# Fitting an antibody to an NADPH-dependent F420 reductase

The surface this antibody Fv covers on a bacterial NADPH-dependent F420 reductase has two parts: a largely hydrophobic patch of strands and a helix, and neighbouring loops that offer backbone groups, prolines and a few charges. All structures and binding changes here come from a computational model of the interface, and none is measured.

Target sequence: MRIGILGCGHIGKTLVRTLSAAGHEVKVANSRGPETIPSDVLSSGGRAVNVEEAVKDVEALILSIPLNRIPNVAPMIASVPSDTVIIDTSNYYPARDNKIDAIEAGKVESVWVSEQLSRPIAKA

Starting antibody: VH: QVQLVQSGAEVKKPGSSVKVSCKASGYSISRSFINWVRQAPGQGLEWMGWIISILGIAYYNPKFKGRVTITADKSTSTAYMELSSLRSEDTAVYYCARYKSRSKMRYWGQGTTVTVSS VL: DIVMTQSPDSLAVSLGERATINCRSSQSFDNPKYPPSIEWYQQKPGQPPKLLIYKVSNRASGVPDRFSGSGSGTDFTLTISSLQAEDVAVYYCFHLFGSLYTFGGGTKVEIK

Backbone model:
Amino acid sequence: MRIGILGCGHIGKTLVRTLSAAGHEVKVANSRGPETIPSDVLSSGGRAVNVEEAVKDVEALILSIPLNRIPNVAPMIASVPSDTVIIDTSNYYPARDNKIDAIEAGKVESVWVSEQLSRPIAKA
Amino acid sequence: QVQLVQSGAEVKKPGSSVKVSCKASGYSISRSFINWVRQAPGQGLEWMGWIISILGIAYYNPKFKGRVTITADKSTSTAYMELSSLRSEDTAVYYCARYKSRSKMRYWGQGTTVTVSS
Amino acid sequence: DIVMTQSPDSLAVSLGERATINCRSSQSFDNPKYPPSIEWYQQKPGQPPKLLIYKVSNRASGVPDRFSGSGSGTDFTLTISSLQAEDVAVYYCFHLFGSLYTFGGGTKVEIK
Repeated sequence: MRIGILGCGHIGKTLVRTLSAAGHEVKVANSRGPETIPSDVLSSGGRAVNVEEAVKDVEALILSIPLNRIPNVAPMIASVPSDTVIIDTSNYYPARDNKIDAIEAGKVESVWVSEQLSRPIAKA
Repeated sequence: QVQLVQSGAEVKKPGSSVKVSCKASGYSISRSFINWVRQAPGQGLEWMGWIISILGIAYYNPKFKGRVTITADKSTSTAYMELSSLRSEDTAVYYCARYKSRSKMRYWGQGTTVTVSS
Repeated sequence: DIVMTQSPDSLAVSLGERATINCRSSQSFDNPKYPPSIEWYQQKPGQPPKLLIYKVSNRASGVPDRFSGSGSGTDFTLTISSLQAEDVAVYYCFHLFGSLYTFGGGTKVEIK
């Protein structure tokens, strides 16, 4: 499969290695640029790219960024094909990351993400 | 070359569960989505959900949420669909289909007839 | 929820004539870079469905030229330009939106 990954924290790095080793075409991006992604992350394959390229021509797009950063990628995701599956692996850590008022008030995280992105989302 | 072989027909009582298997040969199920689609007698096709086996992530049609569980075993290249709390309206042929963006659902299993009757 | 409404429910067409099947979605899926993910499937009795058309208008491998797809916005069409005896089947539109997939209700095509 052609797979894009946004975010290169612990989960993102593991996904790049695992999916590349299984023979998938993997593109990974973070907010700092492809040059900041360590070469050992790509040891089983995959390419470090910018965000625009990571969402381009993919069958699945995996979000591995802090939950409060989801709105920041929404404009980029708006032009992703309607048949691209978006998978959210993001965790909500309000003590480390900023609070999200709707989630603090009881909204389910996956519903909130789906609303930010204006499409159905698979939660991991 | 690519084949999806499903488990045999089942007769079930209302309130029980059924688990249908779908074994892939000629490729590994870890390389694509597996979809489950059903068709009641004389009725149209109804999408139930999919799984990405390499990630263990499934997504379900909201109509079936809470009653359907889709799983996969990568070591045997087999996908499973389990439907619980069976009703007579769950009588149908159940298909698995491989989804891939360039071929979509080109490869289908032969279908598994599930009959729910008292 | 997305609803895909097919019309007509059944259609009788003379051999060699044009058959037209419509599919309407409950919402528009316009994208500036990509066509909507609309597919068409053919199903004959006792068989699993067969892919005919993907991405609105692309014929799948091995599908005869007489099958074509078109449409935009909420309205999509499958056309069989010259109906053959082997085209007697039920036809389904199918829509993919993110993680959610939806079949239309089907259109039965028969020889008049």

Numbering runs sequentially along each chain, not by an antibody convention. At the start, heavy-chain CDR-H2 lies against target L19, V85 and I121, while light-chain CDR-L1 and CDR-L3 meet the target loops around D83 and P120. Each variant is made from the running best and compared with it.

## Heavy-chain I52F

What's the verdict on I52F?

Result: Favourable. Predicted binding improves, and this variant becomes the running best.

In CDR-H2, isoleucine only grazes target I87. Phenylalanine packs against target M1, I3, L19, H24 and I87, so the ring probably fills a hydrophobic hollow that was underused.

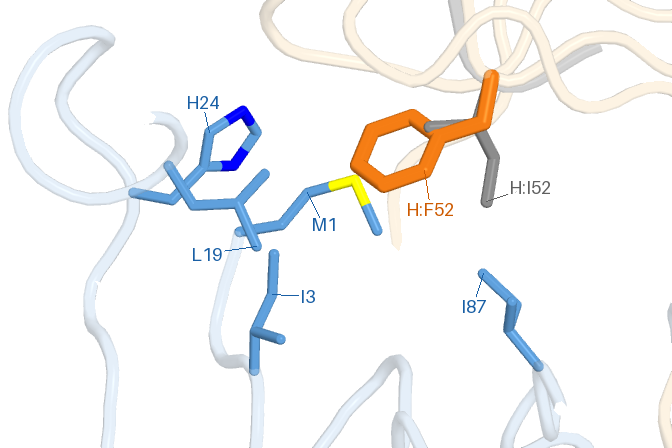
Heavy-chain I52F with target M1, I3, L19, H24 and I87, showing the old side chain in gray, the new in orange and the target in blue. Throughout, dashed lines are the polar contacts of just the one model drawn; the discussion ignores those that don't recur across predictions.

## Heavy-chain R31F + light-chain N31L

What happens to affinity when R31F + N31L is introduced?

Result: Predicted affinity falls sharply, and both mutations are dropped.

Heavy-chain R31 hydrogen-bonds to the target A22 backbone, which phenylalanine cannot do; F31 meets target M1 and E59 instead. Light-chain position 31 moves from the fringe of target A78–V80 to S118–P120. The antibody sits differently, so these contacts reflect a changed pose, and neither mutation can be singled out.

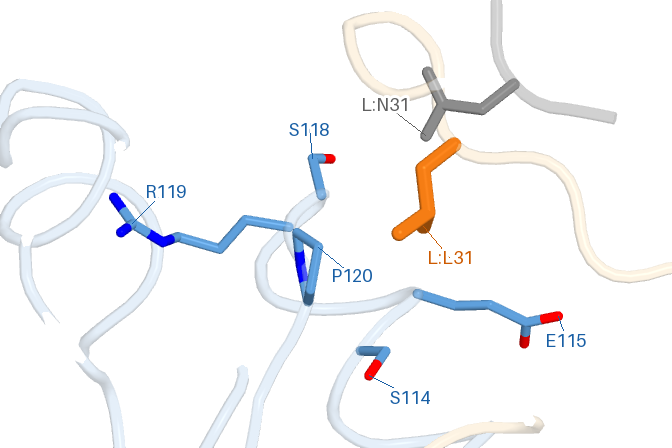
Light-chain N31L near target S118, R119 and P120, with the old binder laid onto the new pose.

## Heavy-chain Y99R + light-chain S99D

How does Y99R + S99D change binding?

Result: It badly erodes predicted binding. The running best stays.

Heavy-chain Y99 brushes target D83, but arginine finds no lasting partner. Light-chain D99 keeps serine's hydrogen bond to the target A122 backbone, adds one to I86 and lies against V85 and I121. Burying a charge beside those hydrophobic residues may cost more than it returns.

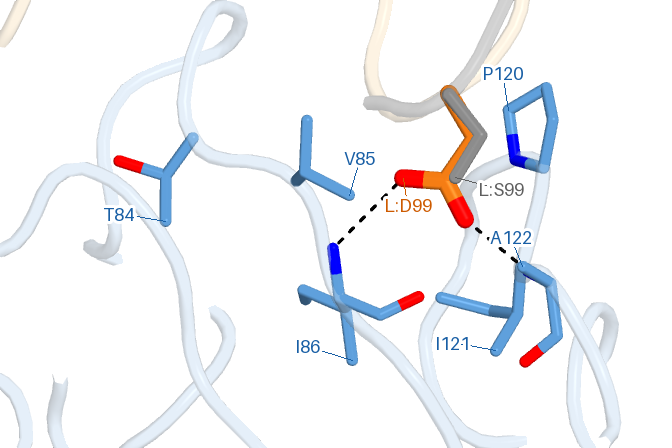
Light-chain S99D with target V85, I86, I121 and A122.

## Heavy-chain Y99V + light-chain G98N

What's the verdict on Y99V + G98N?

Result: Unfavourable, with weaker predicted binding. Neither is kept.

Heavy-chain V99 gives up the slight contact with target D83. Light-chain N98 retains glycine's backbone bond to target S82 and adds hydrogen bonds to I86, R119 and P120, while neighbouring light-chain S99 loses its bond to target A122. These contacts do not readily explain the decline.

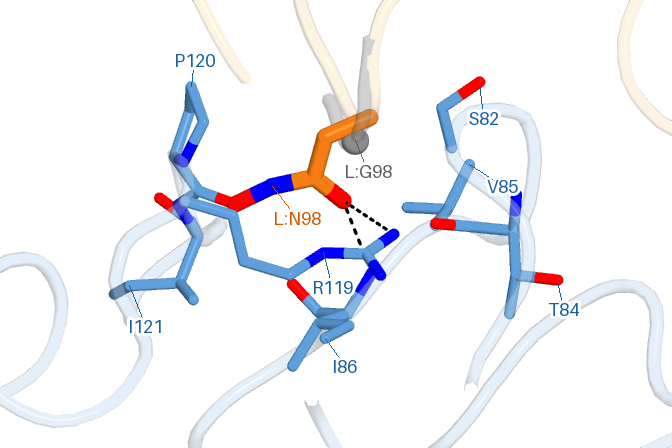
Light-chain G98N with target S82, I86, R119 and P120.

## Light-chain G98R + L100Y

What happens to affinity with G98R + L100Y?

Result: Modelled affinity falls, so the running best is unchanged.

R98 keeps the backbone bond to target S82 but brings a positive charge near target R119. Y100 loses leucine's packing on target P120, and light-chain F97 leaves target R119 and P120. Repulsion and lost packing could both contribute.

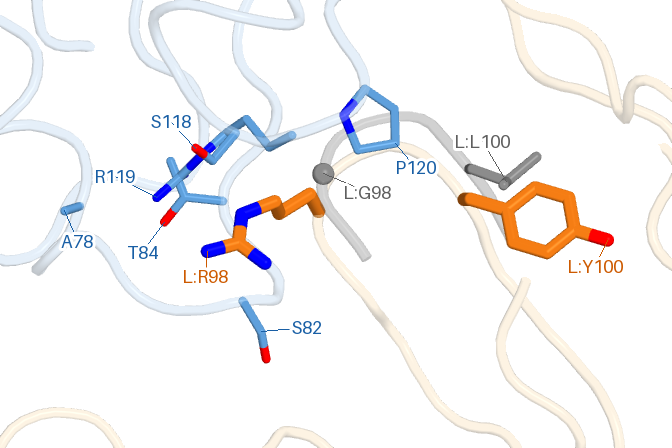
Light-chain G98R + L100Y with target S82, R119 and P120.

## Heavy-chain I54W

How does I54W change binding?

Result: It greatly weakens predicted binding and is discarded.

Isoleucine rests on target helix residues T18, L19 and A22. With tryptophan, the model cannot place the antibody reliably. The large ring is probably too bulky for this spot.

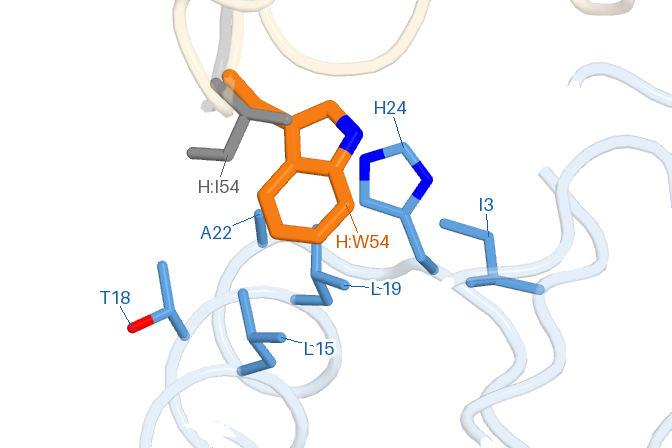
Heavy-chain I54W, laid onto the earlier pose, near target T18, L19 and A22.

## Heavy-chain I57R

What's the verdict on I57R?

Result: Strongly unfavourable, with much weaker computed binding. Isoleucine stays.

I57 packs against target A124, and arginine leaves the docking uncertain. A long, charged side chain appears ill suited to this nonpolar contact.

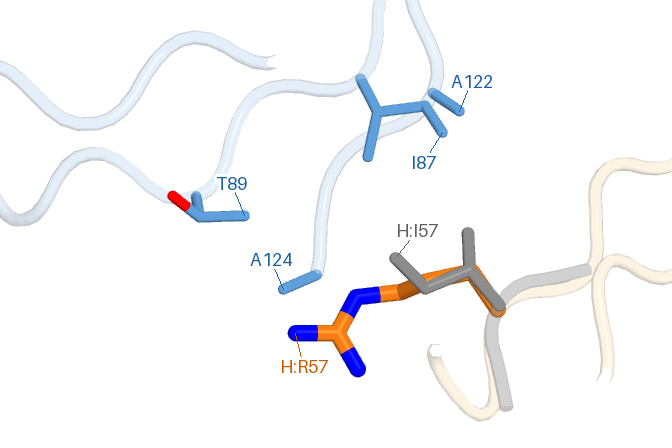
Heavy-chain I57R near target I87, A122 and A124.

## Light-chain K33G + Y34V

What happens to affinity with K33G + Y34V?

Result: Predicted affinity drops steeply, and the pair is set aside.

In CDR-L1, K33 skims target S79 and Y34 covers target V80 and P81. The variant has no dependable pose. Losing a ring against proline may matter, as may glycine loosening the loop.

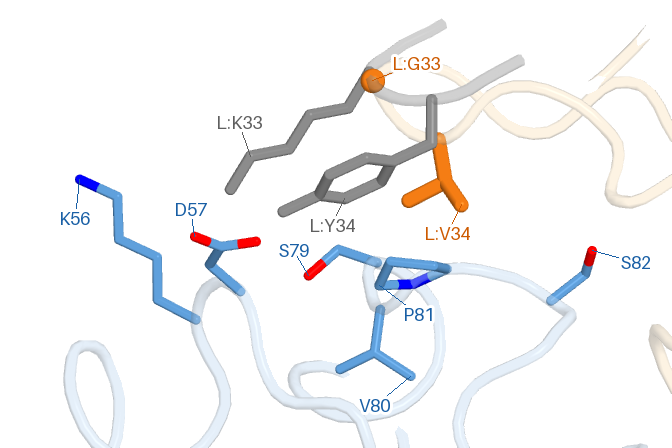
Light-chain K33G + Y34V, laid onto the earlier pose, near target S79, V80 and P81.

## Heavy-chain L55F + light-chain L100V

How does L55F + L100V change binding?

Result: It severely erodes modelled binding. Both leucines stay.

Heavy-chain L55 touches target L15 and L19, and light-chain L100 touches target P120. With one enlarged and the other shortened, no convincing complex emerges. Either crowding or lost reach could be responsible.

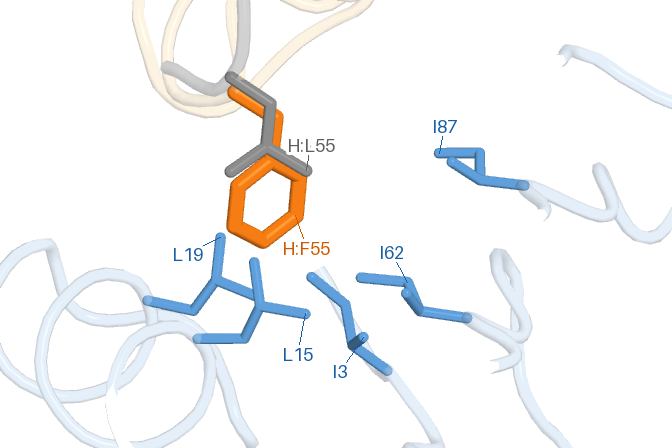
Heavy-chain L55F, laid onto the earlier pose, near target L15 and L19.

## Heavy-chain L55F + Y59F

What's the verdict on L55F + Y59F?

Result: Very unfavourable, with far weaker predicted binding. The running best stands.

The pose is again uncertain. Y59 packs on target I121 and A122, and phenylalanine removes only its hydroxyl. Crowding of the target helix by L55F, shared with the previous variant, is the likelier cause, though it is never tested alone.

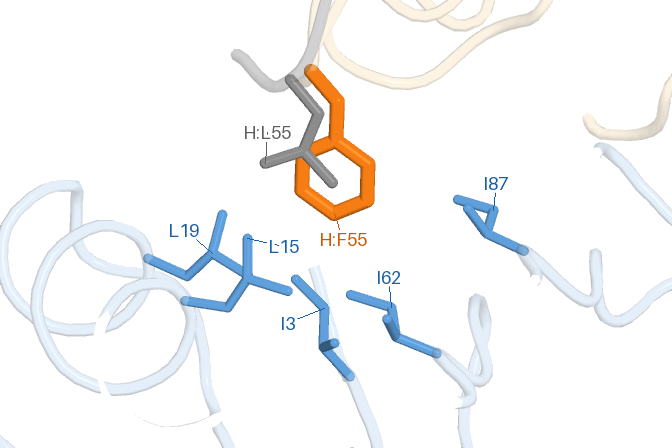
Heavy-chain L55F near target L15, L19 and I87.

## Light-chain L96R + F97W

What happens to affinity with L96R + F97W?

Result: Predicted affinity rises, and the pair joins I52F in the running best.

R96 keeps leucine's packing on target D83 and adds a salt bridge to it. W97 meets target S82, R119 and P120, as phenylalanine does, but with a broader ring. Elsewhere, heavy-chain S101 gains a hydrogen bond to target E59, while heavy-chain F52 loses touch with target I3. Either mutation could supply the benefit.

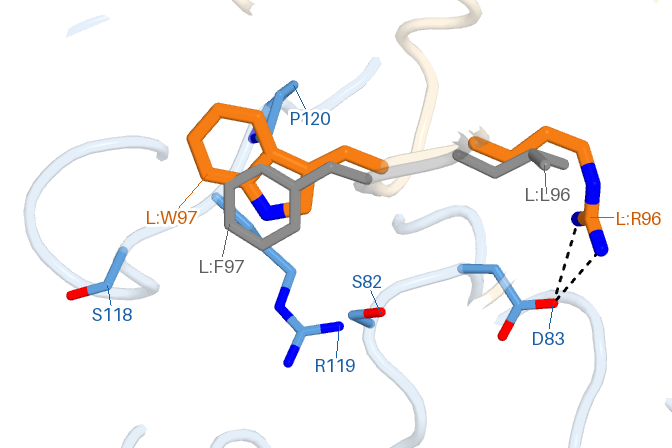
Light-chain L96R + F97W with target S82, D83, R119 and P120.

## Heavy-chain I57V + light-chain S99A

How does I57V + S99A change binding?

Result: It boosts predicted binding, and both mutations are carried forward.

Heavy-chain V57 keeps target A124 and adds I87. Light-chain S99 by now only brushes the target, whereas alanine packs on I121 and forms a backbone-to-backbone hydrogen bond with P120. Heavy-chain F52 also regains target I3. Small nonpolar side chains may let the surfaces settle together, consistent with the poorer predictions for variants with charges at these positions.

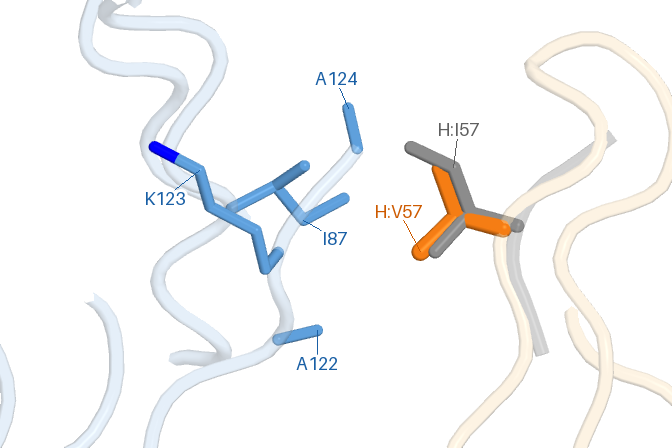
Heavy-chain I57V with target I87 and A124.

## Heavy-chain S30Q + light-chain W97R

What's the verdict on S30Q + W97R?

Result: Unfavourable. Computed binding weakens, and neither is retained.

Heavy-chain Q30 preserves serine's backbone bond to target H24. Light-chain R97 loses tryptophan's packing on target R119 and P120, and light-chain A99 loses its bond to P120. Removing the ring is the more plausible cause, though it is not isolated.

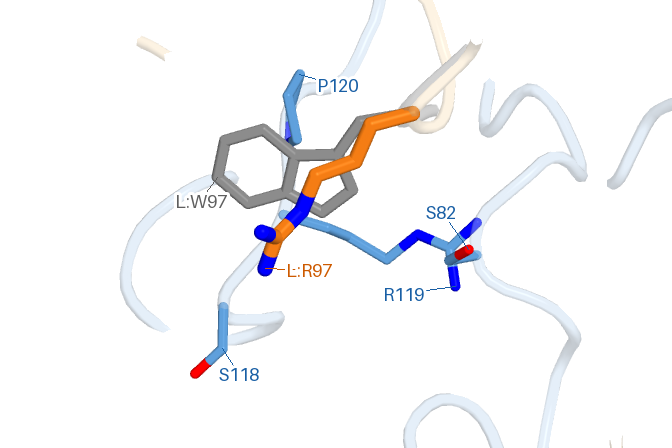
Light-chain W97R near target S82, S118, R119 and P120.

## Light-chain Y34F + R96S

What happens to affinity with Y34F + R96S?

Result: Predicted affinity holds about steady, and the running best is kept.

F34 covers target V80 and P81 as tyrosine does, suggesting the hydroxyl matters little. S96 gives up the salt bridge to target D83, while heavy-chain Y99 gains contacts with target M1 and E59. The bridge may be dispensable, or its loss offset.

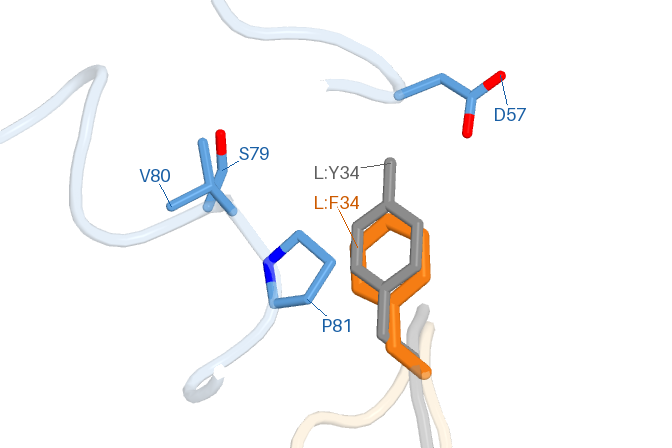
Light-chain Y34F with target V80 and P81.

## What this target wants

The overall best design carries heavy-chain I52F + I57V and light-chain L96R + F97W + S99A. Its modelled interface is confident, and its predicted binding is far better than at the start.

Final antibody: VH: QVQLVQSGAEVKKPGSSVKVSCKASGYSISRSFINWVRQAPGQGLEWMGWIFSILGVAYYNPKFKGRVTITADKSTSTAYMELSSLRSEDTAVYYCARYKSRSKMRYWGQGTTVTVSS VL: DIVMTQSPDSLAVSLGERATINCRSSQSFDNPKYPPSIEWYQQKPGQPPKLLIYKVSNRASGVPDRFSGSGSGTDFTLTISSLQAEDVAVYYCFHRWGALYTFGGGTKVEIK

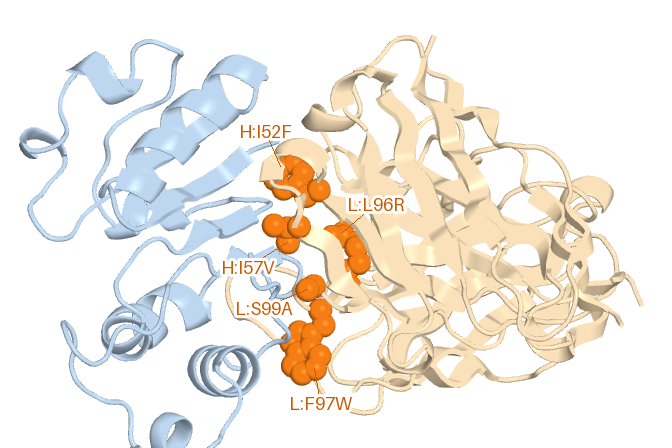
The whole final complex, with the target pale blue, the binder pale orange and side chains that differ from the start as orange spheres.

On the heavy chain, the predictions favour an aromatic ring at position 52, between target I3, L19 and I87, with modest aliphatic side chains at 54, 55 and 57. Heavy-chain F33, W50 and Y59, present throughout, extend this packing across target M1, V85, I121 and A122.

On the light chain, they favour rings at 34 and 97, against target P81 and P120, then glycine at 98, alanine at 99 and leucine at 100. Positions 98 and 99 hydrogen-bond to the target through their backbones. Arginine at 96 complements target D83 but may be optional.

The predictions argue against extra bulk along the target helix, charges at heavy-chain 57 or light-chain 99, and arginine near target R119. Most of these preferences are inferred from paired mutations; only heavy-chain I52F, I54W and I57R are tested alone.